Engineer: The target is scavenger receptor class F member 2-like from Saccostrea cucullata, possibly a single domain of it.

Target sequence: MSQTAGIKNYFVECKNGFYGTDCIQICGFCKIGTFCNKTSGVCPDGCRGNWNNSKCLACKNGFYGTACEFNCGRCSKGTFCNNITGECPKGCQDHWNGSLCQECEFGFYGQECEITCGNCRNGTYCNATNGVCPDGCENHWDGSMCD

Starting minibinder: MTEKEKENKELKEILKLLQKETHKQIQGLFMQIEFLEKHGGGEKSKKLIEKLYKRIDTLKAEYIAAKQLIEKRIKQ

Folding the sequences together gives this model.
């Protein structure tokens, strides 16, 4: 009967989402509404989200994480973070710190870590986000940022 | 057979099992989507289909990450 042939034909030609001669390979993250080539695994119209390469199985440069959901930090100019861990292989841009290069070095603050902390009390450093000195200012400085 | 060759053989078997199980789960989810598209309707069915696609994407992402780690181990 054709009923069993229908199910058999469905699996003989790879189902959507699978590719390769045995249909065991799993398609990558093709654009929504498209499927990968059932022989090659190539996404004909490119990738959705932050996925890259012809099969959409790797993160775009500048992204990392299991689903490519995180932005790389400020890695050294001309480099991008590891697509799995987010670590910058050649270190951070100036004034950025941490293994992910997403924190300001002590002594700097602002969205790009571009502003130098003011003169905080006891040689302490300002809050990396807003530049506020937590324990007040060193002698003769005033304001929340002690500049 | 060296210890590295034994380890690589075991890692390749783990990859086969991972791929087979992931394939089975994703295939089952696509079958549920197909059923809902043919027999369902309305907002409840659309939301369930969206949830199933998100589940598929999660399984793909976890599989790709695990596969990459295992393959890196095989190559050193």
């Amino acid at each position: 009967m054709s009923q069993t042939a229908g199910i058999k034909n469905y699996f003989v030609e790879c189902k959507n989402g699978f590719y390769g001669t045995d249909c065991i390979q799993i398609c990558g993250f093709c654009k929504i509404g498209t499927f990968c080539n059932k022989t090659s695994g190539v996404c004909p119209d490119g990738c959705r989200g932050n996925w890259n390469n012809s099969k959409c199985l790797a993160c775009k440069n500048g992204f990392y994480g299991t689903a490519c959901e995180f932005n790389c930090g400020r890695c050294s100019k001309g480099t991008f973070c590891n697509n799995i861990t987010g670590e910058c292989p050649k270190g951070c841009q100036d004034h950025w710190n941490g293994s992910l290069c997403q924190e300001c070095e002590f002594g700097f603050y602002g969205q790009e870590c571009e502003i130098t902390c003011g003169n905080c009390r006891n040689g302490t450093y300002c809050n990396a986000t807003n530049g506020v000195c937590p324990d007040g200012c060193e002698n003769h400085w005033d304001g929340s940022m002690c500049d | 057979m060296t210890e590295k060759e034994k380890e690589n053989k075991e890692l390749k078997e783990i990859l086969k099992l991972l791929q087979k199980e992931t394939h089975k789960q994703i295939q089952g989810l696509f079958m549920q989507i197909e059923f809902l598209e043919k027999h369902g309707g309305g907002e409840k069915s659309k939301k369930l289909i969206e949830k199933l696609y998100k589940r598929i994407d999660t399984l793909k992402a976890e599989y790709i990450a695990a596969k990459q780690l295992i393959e890196k181990r095989i190559k050193q």

Analyst: Every structure and binding outcome here is a computed prediction, not a measurement.

Engineer: Does Ile26Gln, in the binder's first helix, improve predicted binding?

Analyst: No, it makes it far worse. The binder's Ile26 rests against the target's Phe18 and Ile26, and with glutamine no reliable pose emerges. A polar amide probably suits that greasy patch poorly.

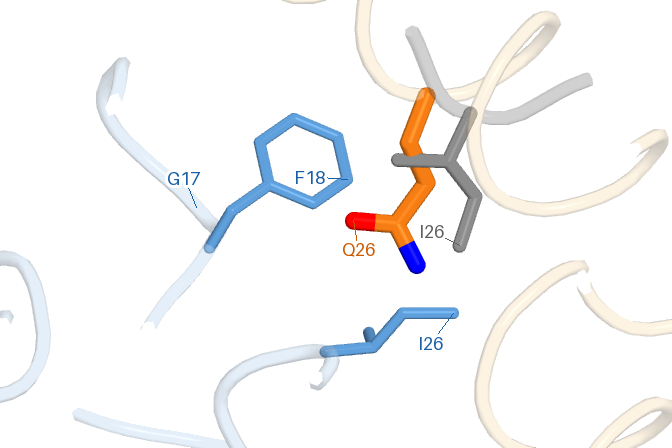
Ile26Gln beside target Gly17, Phe18 and Ile26, with the old side chain gray, the new one orange and target residues blue. These views use one predicted model apiece and draw its polar contacts as dashes; the text follows the consensus of the predictions, so the two can differ.

Engineer: Take Lys60Arg with Tyr63Glu, in the second helix. Does predicted binding drop?

Analyst: Yes, sharply, leaving no trustworthy pose. Both original residues touch target Ile26, and the lysine also meets Phe29 and hydrogen-bonds to Gly28's backbone. Arginine's broader tip or a charge replacing the ring could be responsible.

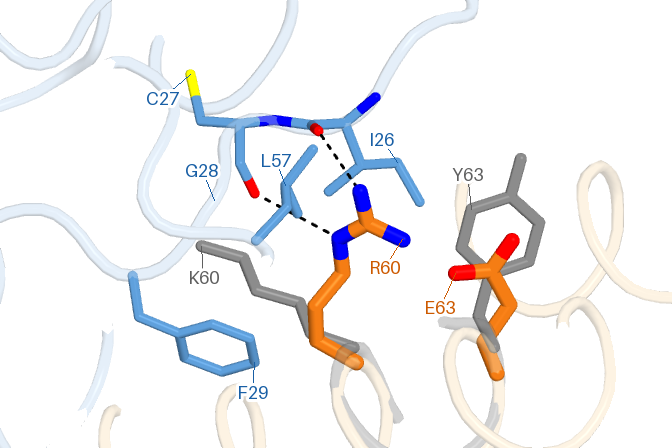
Lys60Arg and Tyr63Glu near target Ile26, Gly28 and Phe29.

Engineer: Do Glu34Asp and Ile64Val undermine the incumbent, our best design so far?

Analyst: No, the variant is predicted to keep pace. Binder position 34 has no stable contact either way. The shorter valine keeps target Trp51 and Leu57 but loses Phe29, apparently at little cost. The incumbent stays.

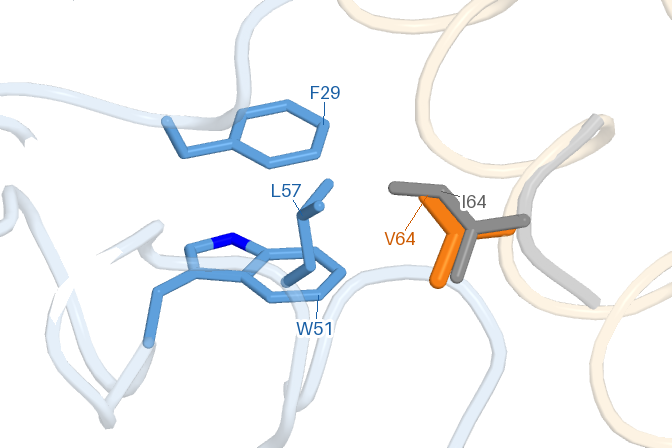
Ile64Val beside target Phe29, Trp51 and Leu57.

Engineer: How do Phe30Val and Glu34Tyr affect the computed favourability of binding?

Analyst: It plunges, and the pose becomes uncertain. The binder's Phe30 lies against target Gly17, whose lack of a side chain lets a ring approach closely. Valine may fall short, though the added tyrosine could also interfere.

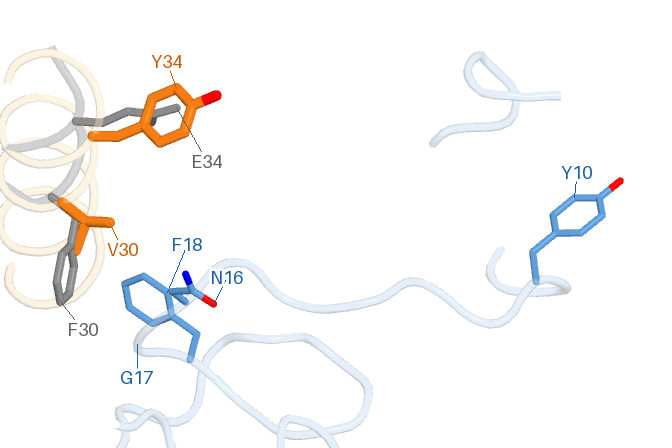
Phe30Val and Glu34Tyr near target Asn16, Gly17 and Phe18.

Engineer: Do His23Asp and Ile64Trp improve predicted binding?

Analyst: No, it gets much worse, with no dependable pose. The binder's His23 touches target Phe18 and Ile24 and hydrogen-bonds to Cys23's backbone. Aspartate puts charge against those nonpolar residues, while tryptophan may crowd the site around target Trp51. Either could explain it.

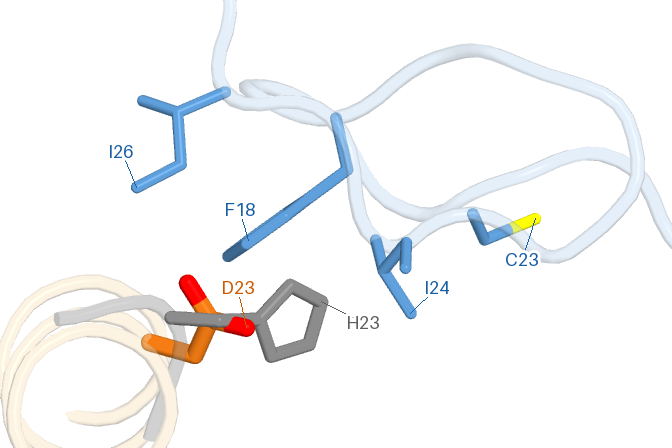
His23Asp beside target Phe18, Cys23 and Ile24.

Engineer: With Gln19Gly and Phe30Glu, does modelled binding drop?

Analyst: Yes, steeply, and no convincing pose remains. The binder's Gln19 leans on target Ile24 and hydrogen-bonds to its backbone. Glycine removes that side chain and can loosen a helix, while glutamate replaces the ring over target Gly17. Their effects can't be separated.

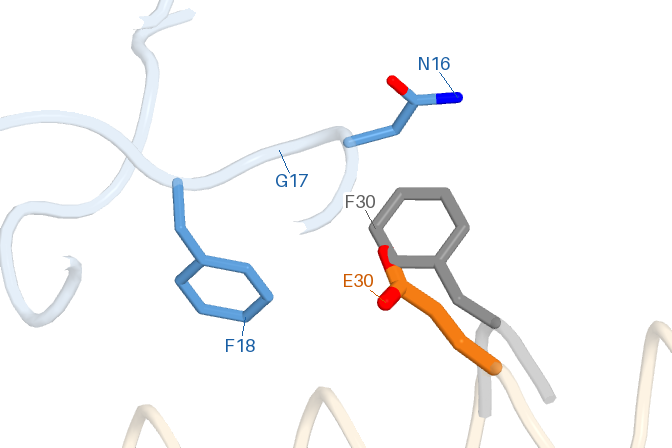
Phe30Glu near target Asn16, Gly17 and Phe18.

Engineer: Does Gln19Pro undermine what the incumbent does well?

Analyst: Yes, predicted binding weakens. Proline only grazes target Ile24 and loses the hydrogen bond. Reduced packing, along with proline's tendency to bend helices, is a plausible cause.

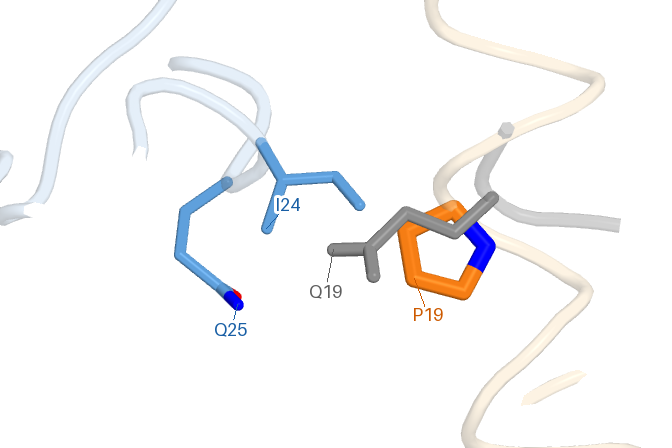
Gln19Pro beside target Ile24 and Gln25.

Engineer: What does Ala61Asp do to the computed favourability of binding?

Analyst: It goes far down. The binder's Ala61 sits against target Thr66 and Ala67, and aspartate yields no credible pose. A short, charged side chain there probably gives up water without finding a partner.

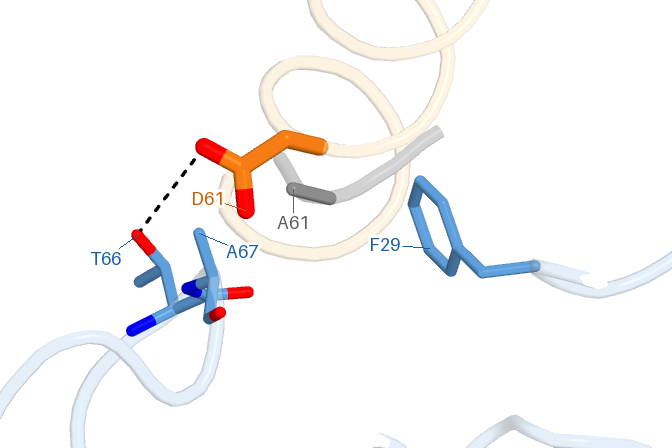
Ala61Asp near target Phe29, Thr66 and Ala67.

Engineer: Do Thr22Phe and Gln27Tyr improve predicted binding?

Analyst: No, they make it far worse, and the pose is unresolved. In the first helix, Thr22 touches target Ile26, and Gln27 touches target Lys15 and Phe18. One or both new rings may be too bulky.

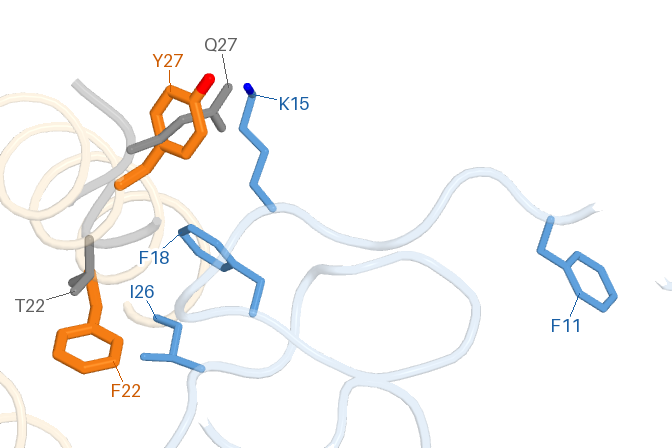
Thr22Phe and Gln27Tyr near target Lys15, Phe18 and Ile26.

Engineer: Consider Glu34Asp with Asp57Tyr. Does expected binding drop?

Analyst: Yes, heavily, with no reliable pose. The binder's Asp57 touches target Phe29 and forms a salt bridge with Arg48, which tyrosine cannot do. Since Glu34Asp was tolerated earlier, the tyrosine is the likelier cause.

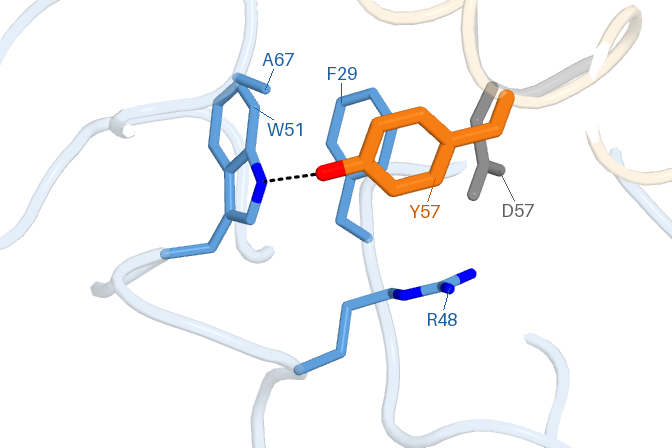
Asp57Tyr near target Phe29, Arg48 and Trp51.

Engineer: Do Asp57Ala and Glu62Ala undermine the incumbent?

Analyst: Yes, predicted binding falls and the binder shifts. Its Ala57 touches target Phe29 and Ala67 but has no salt bridge, and position 62 loses a faint contact with target Thr66.

Elsewhere, binder His23 moves its backbone hydrogen bond from target Cys23 to Ile24, and binder Glu34 gains one to target Asn16. Binder Thr22 loses target Ile26, and binder Lys60 loses its bond to target Gly28. The salt bridge may help hold the original alignment.

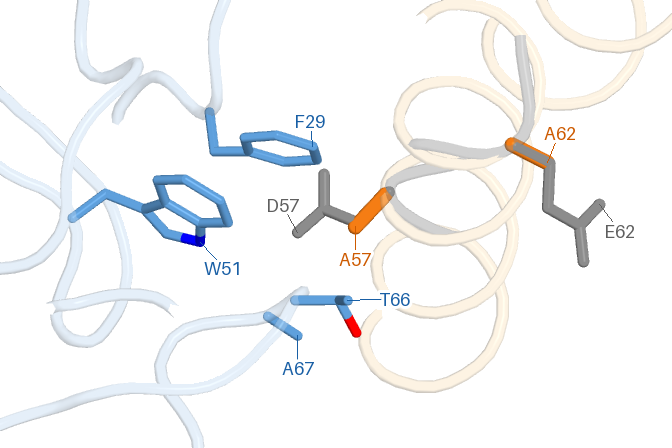
Asp57Ala and Glu62Ala near target Phe29, Thr66 and Ala67, with the old binder laid onto the new pose.

Engineer: How does computed favourability respond to Gln19Leu with Glu34Asp?

Analyst: It is essentially unaffected, so the incumbent stays. Leucine gives up the hydrogen bond but covers target Ile24 and Ile26, while binder Phe30 picks up target Phe18. Position 34 still has no lasting contact. Extra nonpolar packing may offset the lost bond.

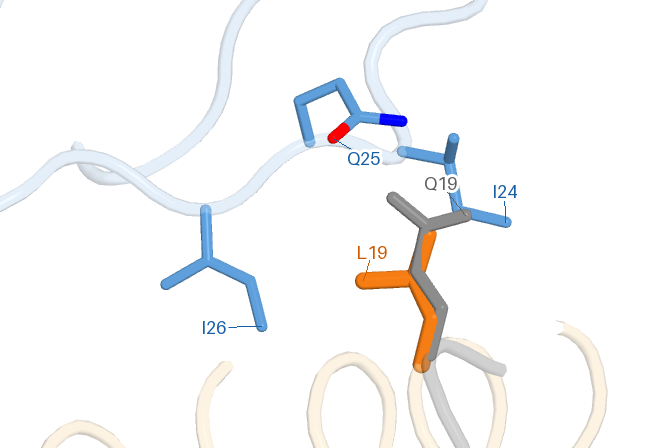
Gln19Leu beside target Ile24, Gln25 and Ile26.

Engineer: Do Phe30Tyr and Lys72Gln improve predicted binding?

Analyst: Yes, and both carry forward into a new incumbent. Tyrosine keeps target Gly17 and adds Phe18 and Phe35. Glutamine brushes target Asn82, where lysine had no stable contact. Broader aromatic packing is a plausible reason, but neither swap is tested alone.

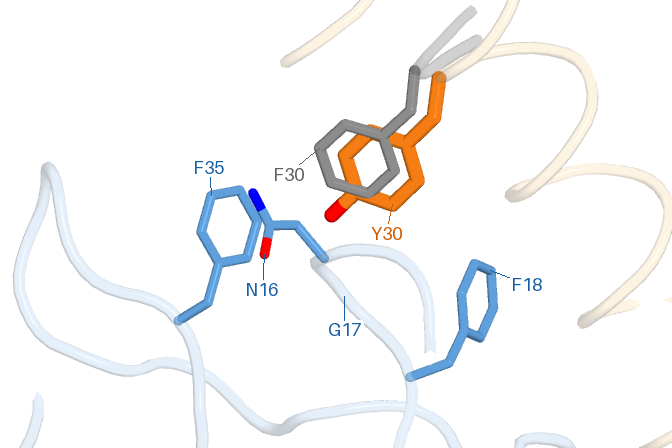
Phe30Tyr among target Gly17, Phe18 and Phe35.

Engineer: With His23Gln, does modelled binding drop?

Analyst: Yes, it drops. Glutamine still touches target Phe18 and Ile24 but loses the hydrogen bond to Cys23's backbone. It also lacks histidine's flat ring, so either loss could matter.

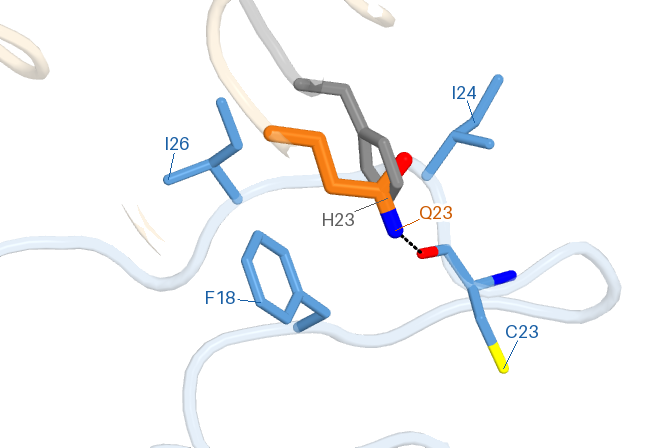
His23Gln beside target Phe18, Cys23 and Ile24.

Engineer: Does Glu62Leu undermine the incumbent?

Analyst: No, it keeps pace in the predictions, and isn't adopted. Glutamate only skims target Thr66, and leucine makes no lasting contact, so this position seems peripheral.

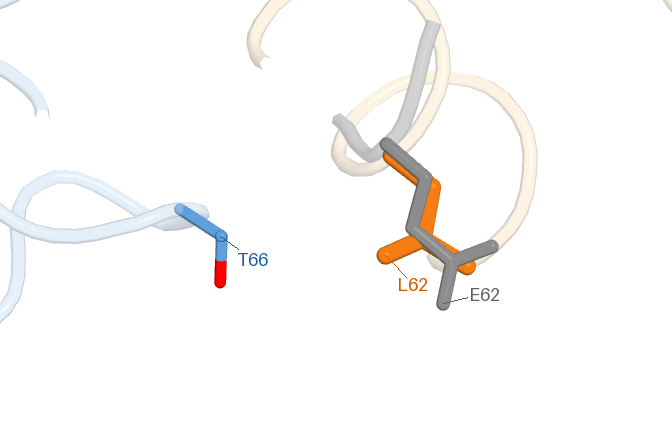
Glu62Leu near target Thr66.

Engineer: How does Ala65Tyr affect the computed favourability of binding?

Analyst: It goes up, and this becomes the incumbent. In the second helix, alanine hardly reaches target Ile84, whereas tyrosine lies against both Thr66 and Ile84. The ring probably covers surface that alanine leaves open.

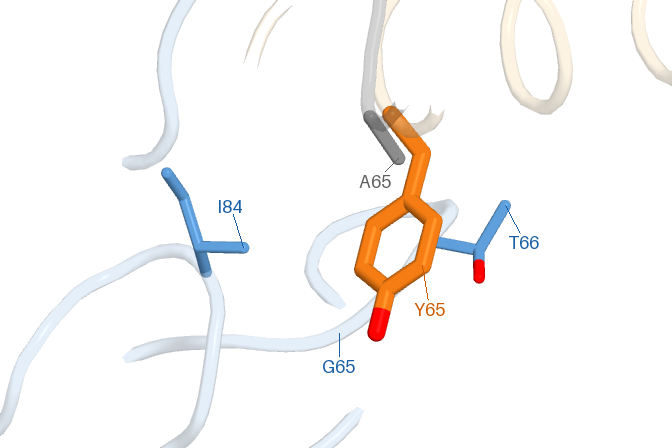
Ala65Tyr beside target Gly65, Thr66 and Ile84.

Engineer: Do His23Tyr and Ala61Gln improve predicted binding?

Analyst: No, they are roughly neutral, and neither is kept. Tyrosine retains target Phe18 and Ile24 without the Cys23 bond, hinting that a ring matters more than that bond. Glutamine adds target Ala67 to Phe29 and Thr66, so position 61 has room for an uncharged, flexible side chain. Binder Gln68 loses a hydrogen bond to target Leu57's backbone, and gains and losses may cancel.

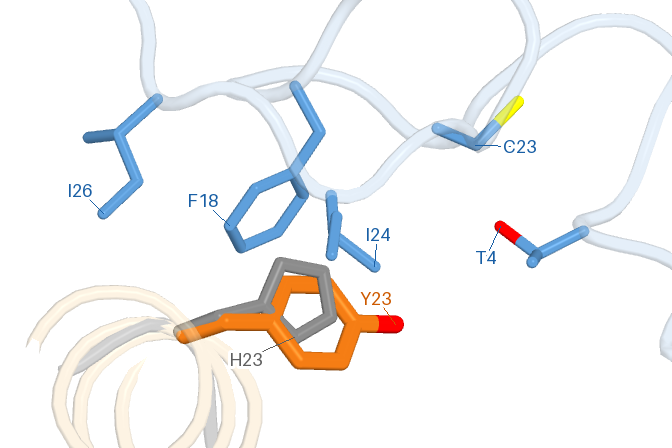
His23Tyr beside target Phe18, Cys23 and Ile24.

Engineer: Take Ile26Leu with Gln68Asn. Does predicted binding drop?

Analyst: No, it climbs, and both swaps are kept. Leucine still touches target Phe18 and Ile26. Asparagine keeps the bond to target Leu57's backbone and the contact with Ile84, which binder Gln72 now also reaches. Such similar contacts don't clearly explain the gain or show which swap supplies it.

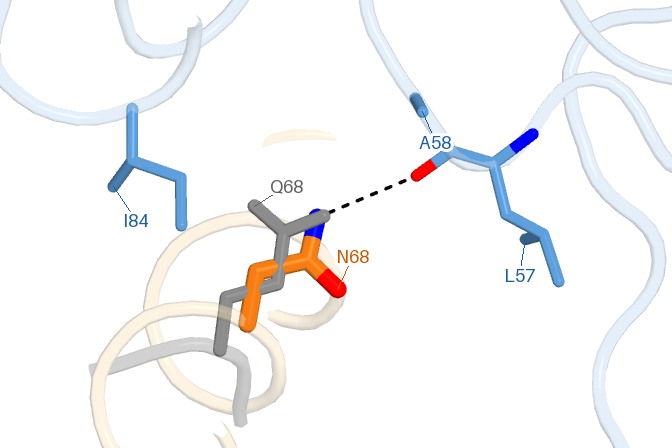
Gln68Asn beside target Leu57, Ala58 and Ile84.

Engineer: Which design is best overall?

Analyst: The one from that step, carrying Ile26Leu, Phe30Tyr, Ala65Tyr, Gln68Asn and Lys72Gln. It is predicted to bind far better than the start, with a confidently modelled interface.

Final sequence: MTEKEKENKELKEILKLLQKETHKQLQGLYMQIEFLEKHGGGEKSKKLIEKLYKRIDTLKAEYIYAKNLIEQRIKQ

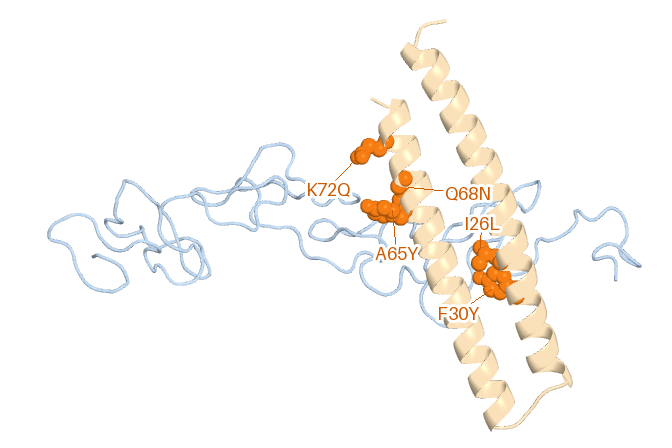
The whole final complex, with the target pale blue, the binder pale orange and side chains that differ from the start as orange spheres.

Engineer: So what does this target want from a binder?

Analyst: The predictions favor two helices covering nonpolar patches on its loops, supported by backbone hydrogen bonds and a salt bridge.

On the first helix, they favor leucine or isoleucine at 26 against target Phe18 and Ile26, and rings at 23 and 30: histidine beside target Ile24 and tyrosine over Gly17. Position 19 accepts glutamine or leucine.

On the second, they favor aspartate at 57 for target Arg48, lysine at 60 for the backbone of target Cys27 and Gly28, and a medium-sized hydrophobic residue at 64 against target Trp51 and Leu57. Tyrosine at 65 has direct support, covering target Ile84 alongside binder Asn68, Leu69 and Gln72. Binder Thr22 and Tyr63 remain against target Ile26.

The clearest swaps to avoid are Ile26Gln, Ala61Asp, Gln19Pro and His23Gln. Removing the binder's Asp57, its ring at 30 or its Tyr63 also looks risky, as does adding bulk at 22, 27 or 64, though that evidence comes only from paired swaps.